The target is an ASCH domain-containing protein from a Chloroflexota bacterium, possibly a single domain of it. The binder is a nanobody (VHH), numbered sequentially along its chain.

Target: MTSVTEGSMEKLVLAITAEHADALLDGTRAADHRTSPPAHLPAKAYLAVVGTGTVVGECVLGERSGRTKAGWTLPVTKARRYKRPRPVADFGLQKIPRSFRYV

Starting nanobody: EVQLVESGGGLVQAGGFLRLSCELRGSTVSDYVVAWFRQAPGKEREFVAGMDSGTKYAEFVKGRFTISRDNAKSTVYLQMSSLKPEDTAIYFCARSTFIDIEFTPEFMDYWGRGTQVTVSS

The two are predicted to dock like this:
């Protein structure tokens, strides 16, 4: 069995609604869904909230675990809310990406 | 609280025009995936047009309908032209908390009550 440590993971900024981010960060939801999954998973994902332009926390976004009518299911683990939201510029981007962007 | 309020439906002759509106109260249209669905009697609710970072249309309505938005009014529009009797249905506005998804009813988390469109021959 091959494990991936956080220090060797690729990192990405994940565009997300505030509502979905809250659900991941409080543990009521444990998966993300999207049509265009990142190619290199698992990855550390910085949760960038659309509308506010801020990163509110982070998680580990896992390999595709299934397919629904709406897209691929990506398991989420190790979700952690930041004490203060951070601007997306702290992560090397001028704006929130359409879906995600490696950083 | 988030509410979706449709308006603009009605009775129109074949070949006619209608503009449907969906006002998103309690949120802004730019923050969410928003879509129009329709349901004719005895049929399942089906996707018509959707908006995320771009636009997408069901194959049967391409060229006749245009989805657009006005962020200042938190309103999404469906401009319908060249209407046909088979377009007769209740039209629903819906939004999703997920970004970058296919437009399916199962992933919409808020729905309007719908507005009736009736196209007479």
């Amino acid at each position: 069995m091959t494990s991936v440590t956080e220090g060797s993971m690729e990192k990405l900024v994940l565009a997300i609604t505030a509502e979905h981010a809250d659900a991941l960060l409080d543990g009521t939801r444990a998966a993300d869904h999207r049509t265009s999954p990142p190619a290199h998973l698992p990855a550390k994902a910085y949760l960038a909230v659309v509308g506010t332009g801020t990163v509110v926390g982070e998680c580990v976004l896992g390999e595709r675990s299934g397919r629904t009518k709406a897209g691929w299911t990506l398991p989420v683990t190790k979700a952690r809310r930041y004490k203060r939201p951070r601007p997306v510029a702290d992560f090397g981007l001028q704006k929130i990406p359409r879906s995600f962007r490696y950083v | 609280e988030v509410q979706l309020v449709e308006s603009g439906g009605g009775l129109v002759q074949a070949g006619g025009f209608l503009r449907l509106s969906c006002e998103l109260r309690g949120s802004t249209v730019s923050d969410y995936v928003v879509a129009w669905f329709r349901q004719a009697p005895g049929k399942e609710r089906e996707f018509v047009a959707g908006m995320d970072s771009g636009t997408k249309y069901a194959e049967f309505v391409k060229g006749r309908f245009t989805i657009s938005r006005d962020n200042a009014k938190s309103t999404v529009y469906l401009q319908m032209s060249s209407l046909k009797p088979e377009d007769t249905a209740i039209y629903f506005c819906a939004r999703s908390t997920f970004i970058d998804i296919e437009f399916t009813p199962e992933f919409m988390d808020y729905w309007g009550r719908g507005t009736q469109v009736t196209v007479s021959s």

The target's site includes strand residues A15, I16, H33 and T68, helical E19 and H20, and loop residues T17, R29, T35, V50, K69, A70 and S99. The starting nanobody meets it mainly through CDR3. All structures and outcomes here are computed, so every statement about binding is a prediction rather than a measurement.

## Step 1: position 31

Carrying D31->E, the nanobody probably binds about as well as the starting design. In CDR1, D31 only grazes the target's T17, V50 and G51. The longer glutamate rests against V50 with the same charge, apparently adding little. The starting design remains the running best.

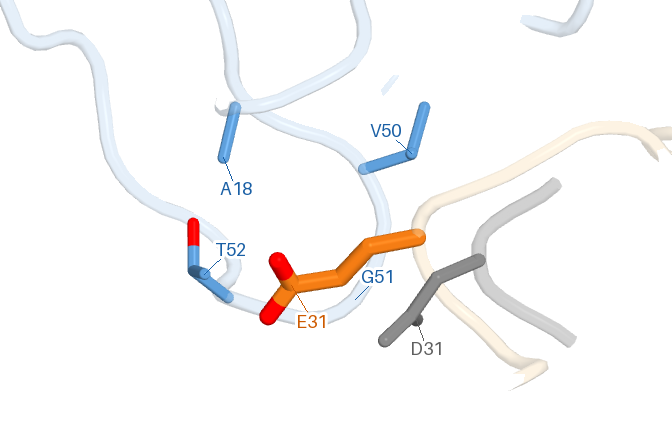
D31->E near target A18, V50, G51 and T52, with the old side chain gray, the new one orange and target residues blue. Each close-up shows one of several predicted models, with close polar atoms joined by dashes; a bond that most other predictions lack is treated as absent in the text.

## Step 2: position 100

The D100->T variant's predicted affinity sinks far below the running best. In CDR3, D100 lies against the target's R34 and S99, pairs backbones with T35, and hydrogen bonds to T35, S99 and the S36 backbone. Threonine, neutral and branched near the backbone, probably cannot reproduce this network. The variant has no reliable pose and is dropped.

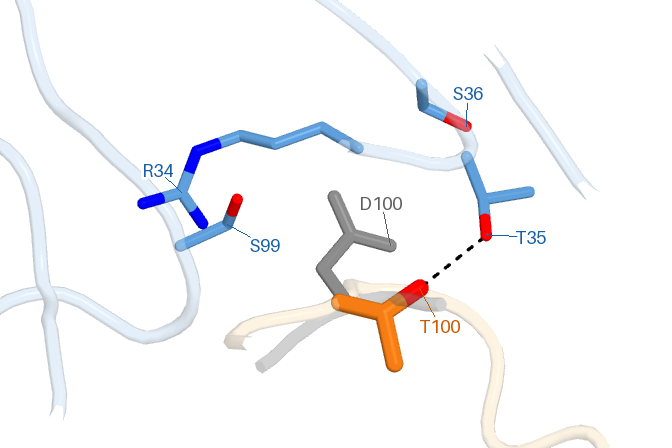
D100->T with target R34, T35, S36 and S99.

## Step 3: position 100

D100->S is compared with the running best, and its predicted binding is worse, though less severely than with threonine. Again the pose is uncertain. Both failed replacements offer a hydroxyl, which suggests that the pocket around target T35 and S99 favors the reach and charge of a carboxylate. D100 stays.

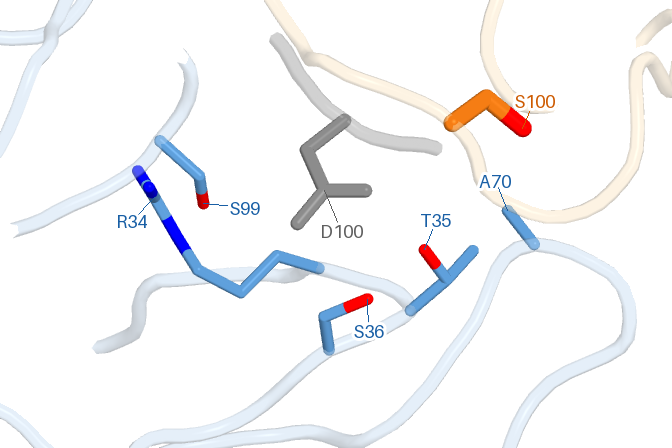
D100->S laid onto the earlier pose, with target R34, T35, S36 and S99.

## Step 4: position 107

F107->N is worth a look because it impairs predicted binding. The CDR3 ring of F107 sits against the target's H33, T68 and A70. A small polar amide would cover less of that surface, although the model is too uncertain to show where it goes. F107 stays.

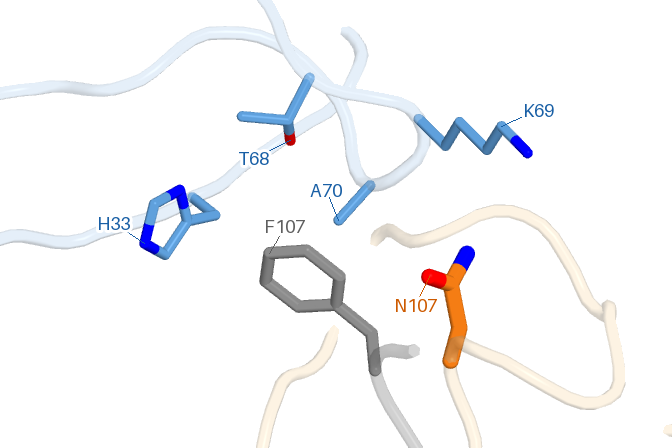
F107->N with target H33, T68, K69 and A70.

## Step 5: position 98

Carrying F98->Y, the nanobody is probably a stronger binder than the running best. Both rings lie against the target's H20, R29 and H33, so the contact changes are elsewhere in CDR3. Binder T97 gains a hydrogen bond to R29, and binder Y110 gains one to target E19. Binder D109 leaves the like charge of E19 and forms a salt bridge with R29.

The added hydroxyl may favor a better arrangement of this polar cluster. The variant becomes the running best.

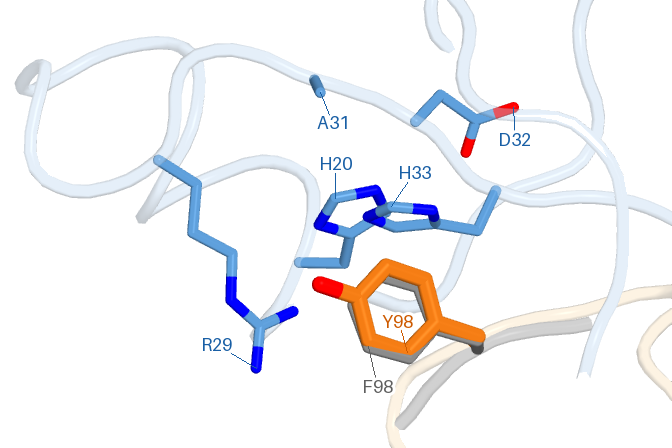
F98->Y with target H20, R29, D32 and H33.

## Step 6: position 101

The I101->R variant's affinity probably falls far below the running best. I101 makes nonpolar contact from CDR3 with the target's H33 and A70, which binder F107 also touches. A long, charged arginine is likely a poor fit in that shared space. No dependable pose emerges, and I101 stays.

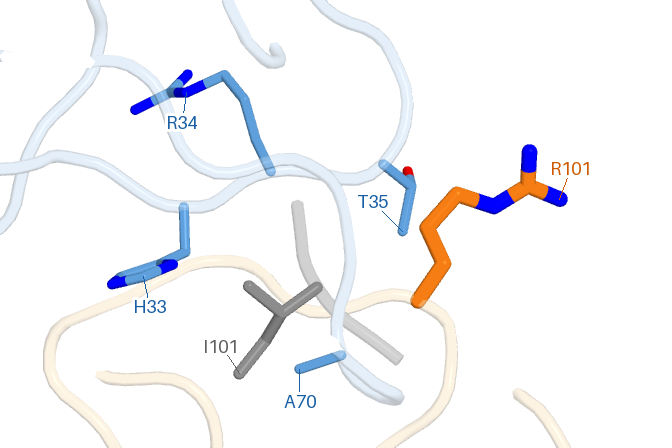
I101->R laid onto the earlier pose, with target H33, R34, T35 and A70.

## Step 7: position 98

Set against the running best, Y98->W is predicted to bind worse. Tryptophan still meets the target's H20, R29 and H33. However, binder T97 gives up its contact with E19 and its hydrogen bond to R29, gaining one to T17. Binder I101 leaves H33, and D109 again approaches the negative E19. The larger ring seems to unsettle its neighbors, so Y98 stays.

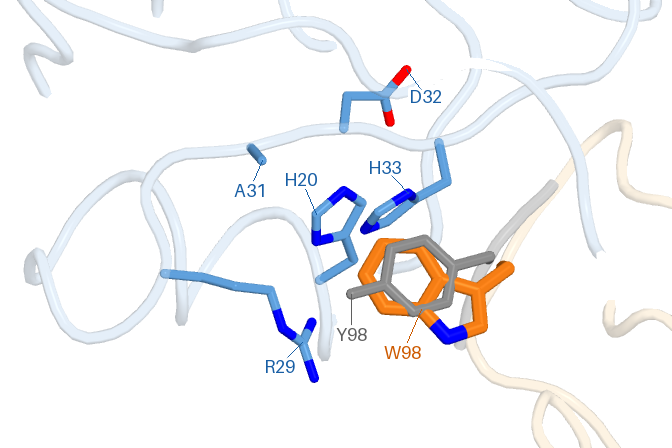
Y98->W with target H20, R29, D32 and H33.

## Step 8: positions 31, 99 and 101

D31->S/I99->L/I101->K greatly impairs predicted binding. Binder I99 normally nestles against the target's I16, T17 and V50, and leucine changes its branching. Lysine puts a charge at 101, as arginine did, while serine alters a marginal contact at 31. With three substitutions and no trustworthy pose, the cause cannot be assigned. None is kept.

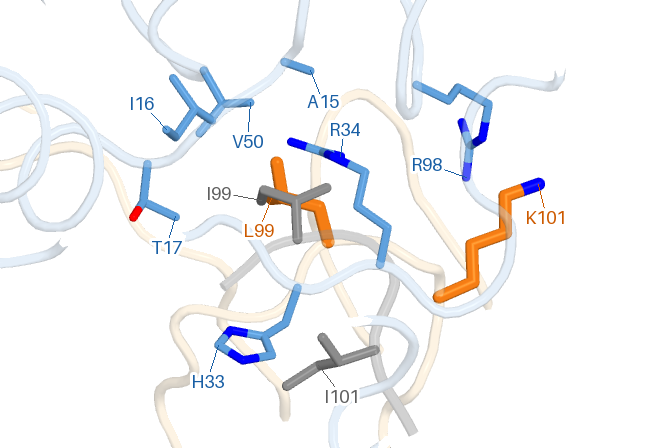
I99->L and I101->K with target A15, I16, T17, H33 and V50.

## Step 9: position 101

Carrying I101->N, the nanobody is probably a much weaker binder than the running best. The pose shifts, and asparagine leaves the target's H33 and A70 to brush its R98 and S99. Binder Y98 loses R29, while D100 loses R34 and its backbone pairing with T35. Binder Y32 picks up a contact with E19.

Together with the arginine result, this suggests that nonpolar I101 helps seat the whole loop. It stays.

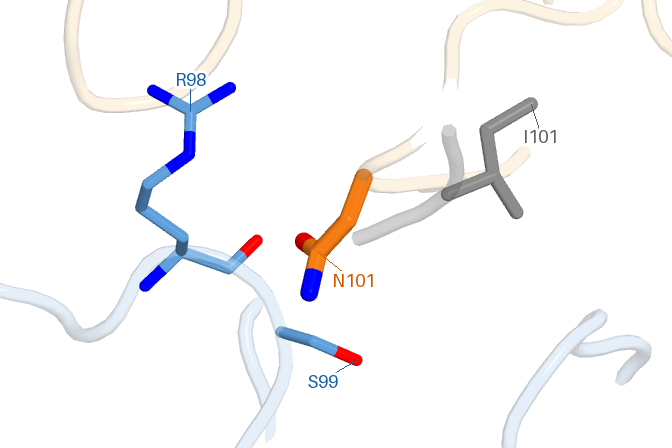
I101->N with target R98 and S99, the old binder laid onto the new pose.

## Step 10: positions 31, 98 and 101

The D31->N/Y98->A/I101->L variant's predicted affinity drops far below the running best, and its pose is unresolved. Alanine removes the ring that covered the target's H20, R29 and H33, a plausible cost. Leucine reshapes the contact with H33 and A70, and asparagine neutralizes position 31. These effects cannot be separated, and all three substitutions are discarded.

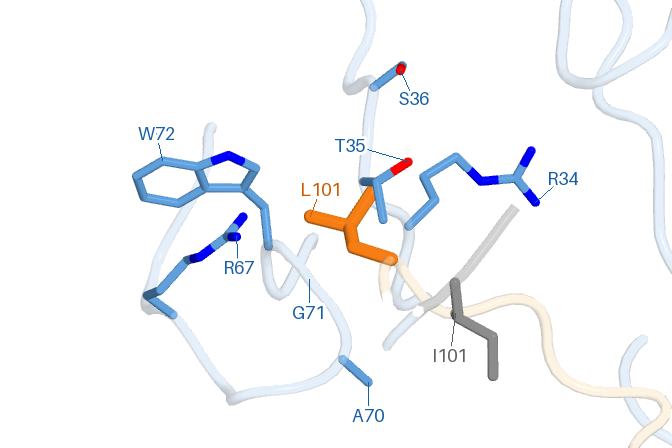
I101->L laid onto the earlier pose, with target R34, T35, A70 and G71.

## Step 11: positions 30, 31 and 102

S30->G/D31->V/E102->H is judged against the running best, and its predicted binding is better. In CDR1, G30 grazes the target's T17, where serine had no steady contact, and V31 makes no lasting contact. In CDR3, H102 keeps glutamate's contacts with target T35 and A70, including the backbone pairing with A70.

Binder Y98 now hydrogen bonds to R29 and T104 reaches A70, while D100 loses its bond to the S36 backbone. Removing two negative charges or loosening CDR1 may help, but no single substitution can take the credit. All three enter the running best.

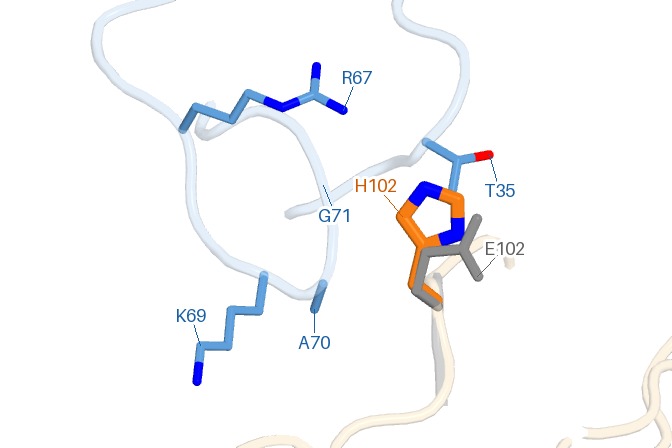
E102->H with target T35, K69, A70 and G71.

## Step 12: positions 53, 97 and 100

S53->L/T97->I/D100->Y sharply weakens predicted binding and leaves no credible pose. Each substitution replaces a hydrogen-bonding residue with a bulkier one. In the running best, CDR2's S53 bonds to target R98, T97 to R29, and D100 to T35 and S99. The earlier losses at 100 make tyrosine a suspect, though it is not isolated here. The set is dropped.

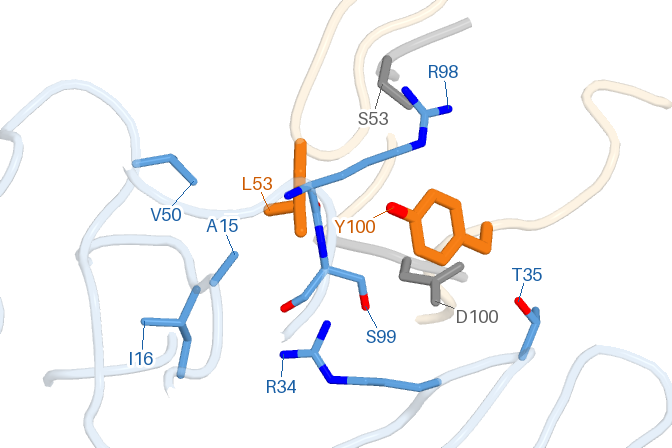
D100->Y and S53->L with target R34, T35, R98 and S99.

## Step 13: positions 97, 98 and 102

Carrying T97->L/Y98->L/H102->E, the nanobody probably binds far more weakly than the running best. L97 keeps the backbone bond to target T17 and the contact with E19, and L98 still touches H20 and H33. Both, however, lose their hydrogen bonds to R29, and L98 no longer rests on it.

E102 retains histidine's contacts, while binder T104 loses A70. Weaker engagement of R29 is a likely explanation, although the reversion at 102 may contribute. None is kept.

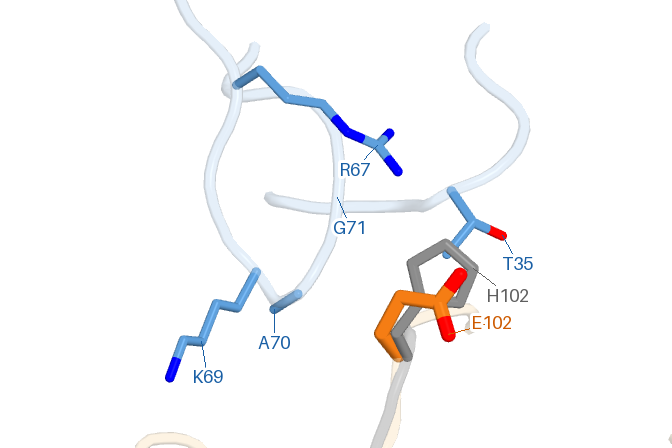
H102->E with target T35, K69, A70 and G71.

## Step 14: positions 53, 107 and 109

The S53->T/F107->Q/D109->W variant's affinity is expected to lie far below the running best. Glutamine removes the ring against target H33, T68 and A70, and tryptophan cannot replace D109's salt bridge with R29. Threonine keeps a hydroxyl that might still reach target R98. The pose is too uncertain to rank these causes, and the set is discarded.

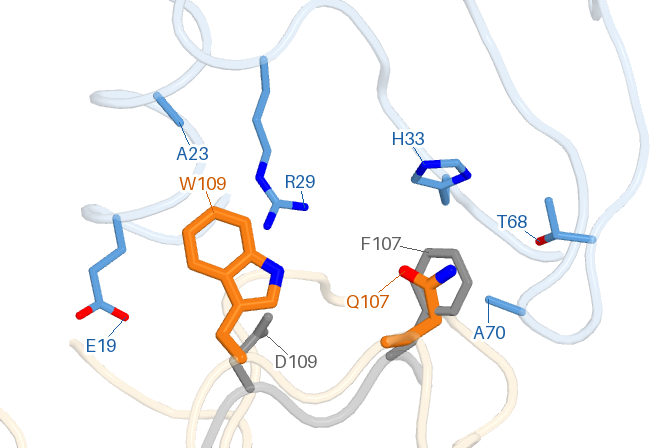
F107->Q and D109->W with target E19, R29, H33, T68 and A70.

## Step 15: position 107

Compared with the running best, F107->T is predicted to bind much worse. Threonine reaches only the target's A70, giving up H33 and T68. Binder I101 also loses H33, and H102 loses both its packing and its backbone pairing with A70.

New contacts from binder D100 to T35 and from E106 to K69 apparently do not compensate. As asparagine also fared poorly, the large ring probably supports the surrounding loop. F107 stays.

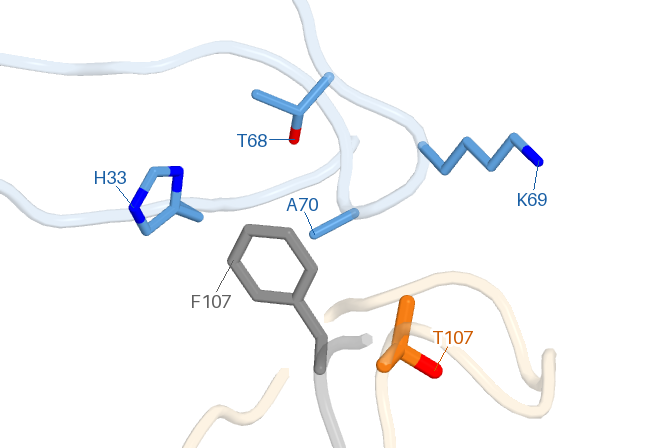
F107->T with target H33, T68, K69 and A70.

## Step 16: positions 98, 100 and 107

Y98->L/D100->S/F107->L heavily impairs predicted binding, with no convincing pose. Both rings that touch target H33 become leucines, and the carboxylate at T35 and S99 is gone. D100->S was already unfavorable alone in an earlier design, so the cost of each leucine remains unknown. The running best is unchanged.

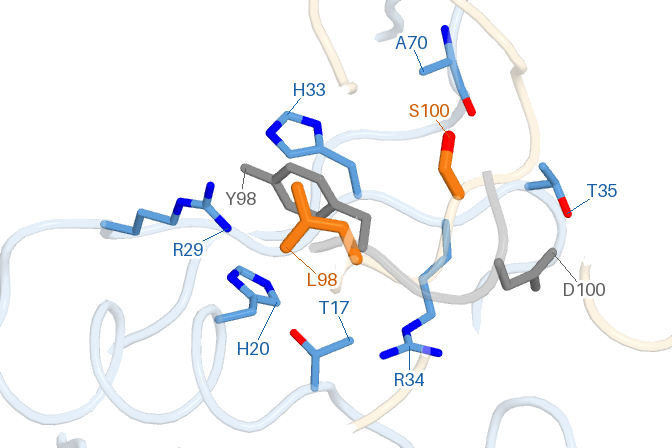
Y98->L and D100->S laid onto the earlier pose, with target H20, R29, H33 and T35.

## Step 17: position 33

Carrying V33->P, the nanobody is probably a stronger binder than the running best. V33 in CDR1 has no steady target contact, and proline only skims the target's T17. Its neighbors gain more: binder V31 settles on V50, and Y32 rests on T17 and hydrogen bonds to the E19 backbone. Proline restricts the backbone and may hold CDR1 in a shape that suits the site. It is kept.

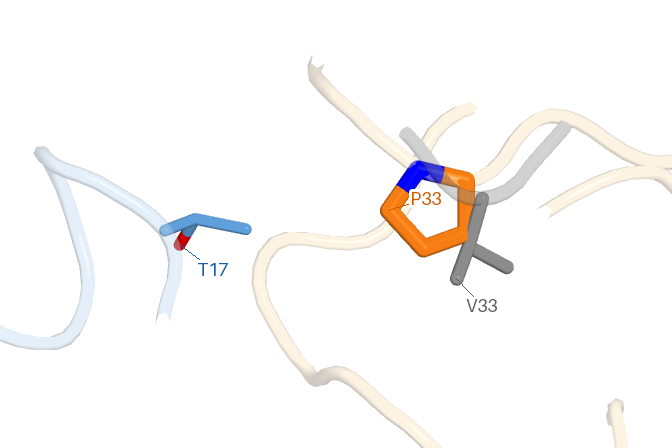
V33->P with target T17.

## The resulting design

The overall best carries S30->G/D31->V/V33->P/F98->Y/E102->H. It is predicted to bind far better than the start, and its modeled interface is confident.

Final nanobody: EVQLVESGGGLVQAGGFLRLSCELRGSTVGVYPVAWFRQAPGKEREFVAGMDSGTKYAEFVKGRFTISRDNAKSTVYLQMSSLKPEDTAIYFCARSTYIDIHFTPEFMDYWGRGTQVTVSS

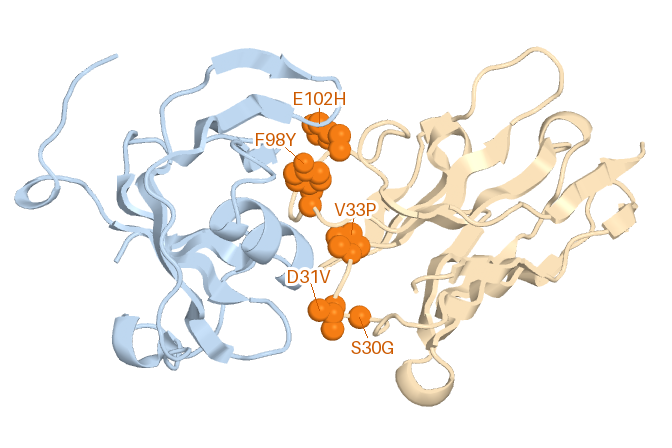
The final complex, with the target pale blue, the binder pale orange and side chains that differ from the start as orange spheres.

## What the target wants

The predictions favor a CDR3 that surrounds target H33 with rings and nonpolar side chains. Tyrosine does best among the residues tried at binder 98, phenylalanine at 107 and isoleucine at 101. Binder I99 covers target A15, I16, T17 and V50, though it is never varied alone.

Around this core, the models favor aspartate at binder 100 for target T35 and S99, and backbone pairing between position 102 and target A70. Target R29 is met by the hydroxyls of T97 and Y98 and the charge of D109, while binder R95 and Y110 engage E19. At the edge, S53 bonds to target R98, and proline at 33 appears to bring CDR1 into closer contact.

The predictions disfavor charged or polar residues at binder 101, small polar residues at 107, tryptophan at 98, and serine or threonine at 100. They also suggest keeping D109 clear of target E19 and preserving the polar contacts with R29.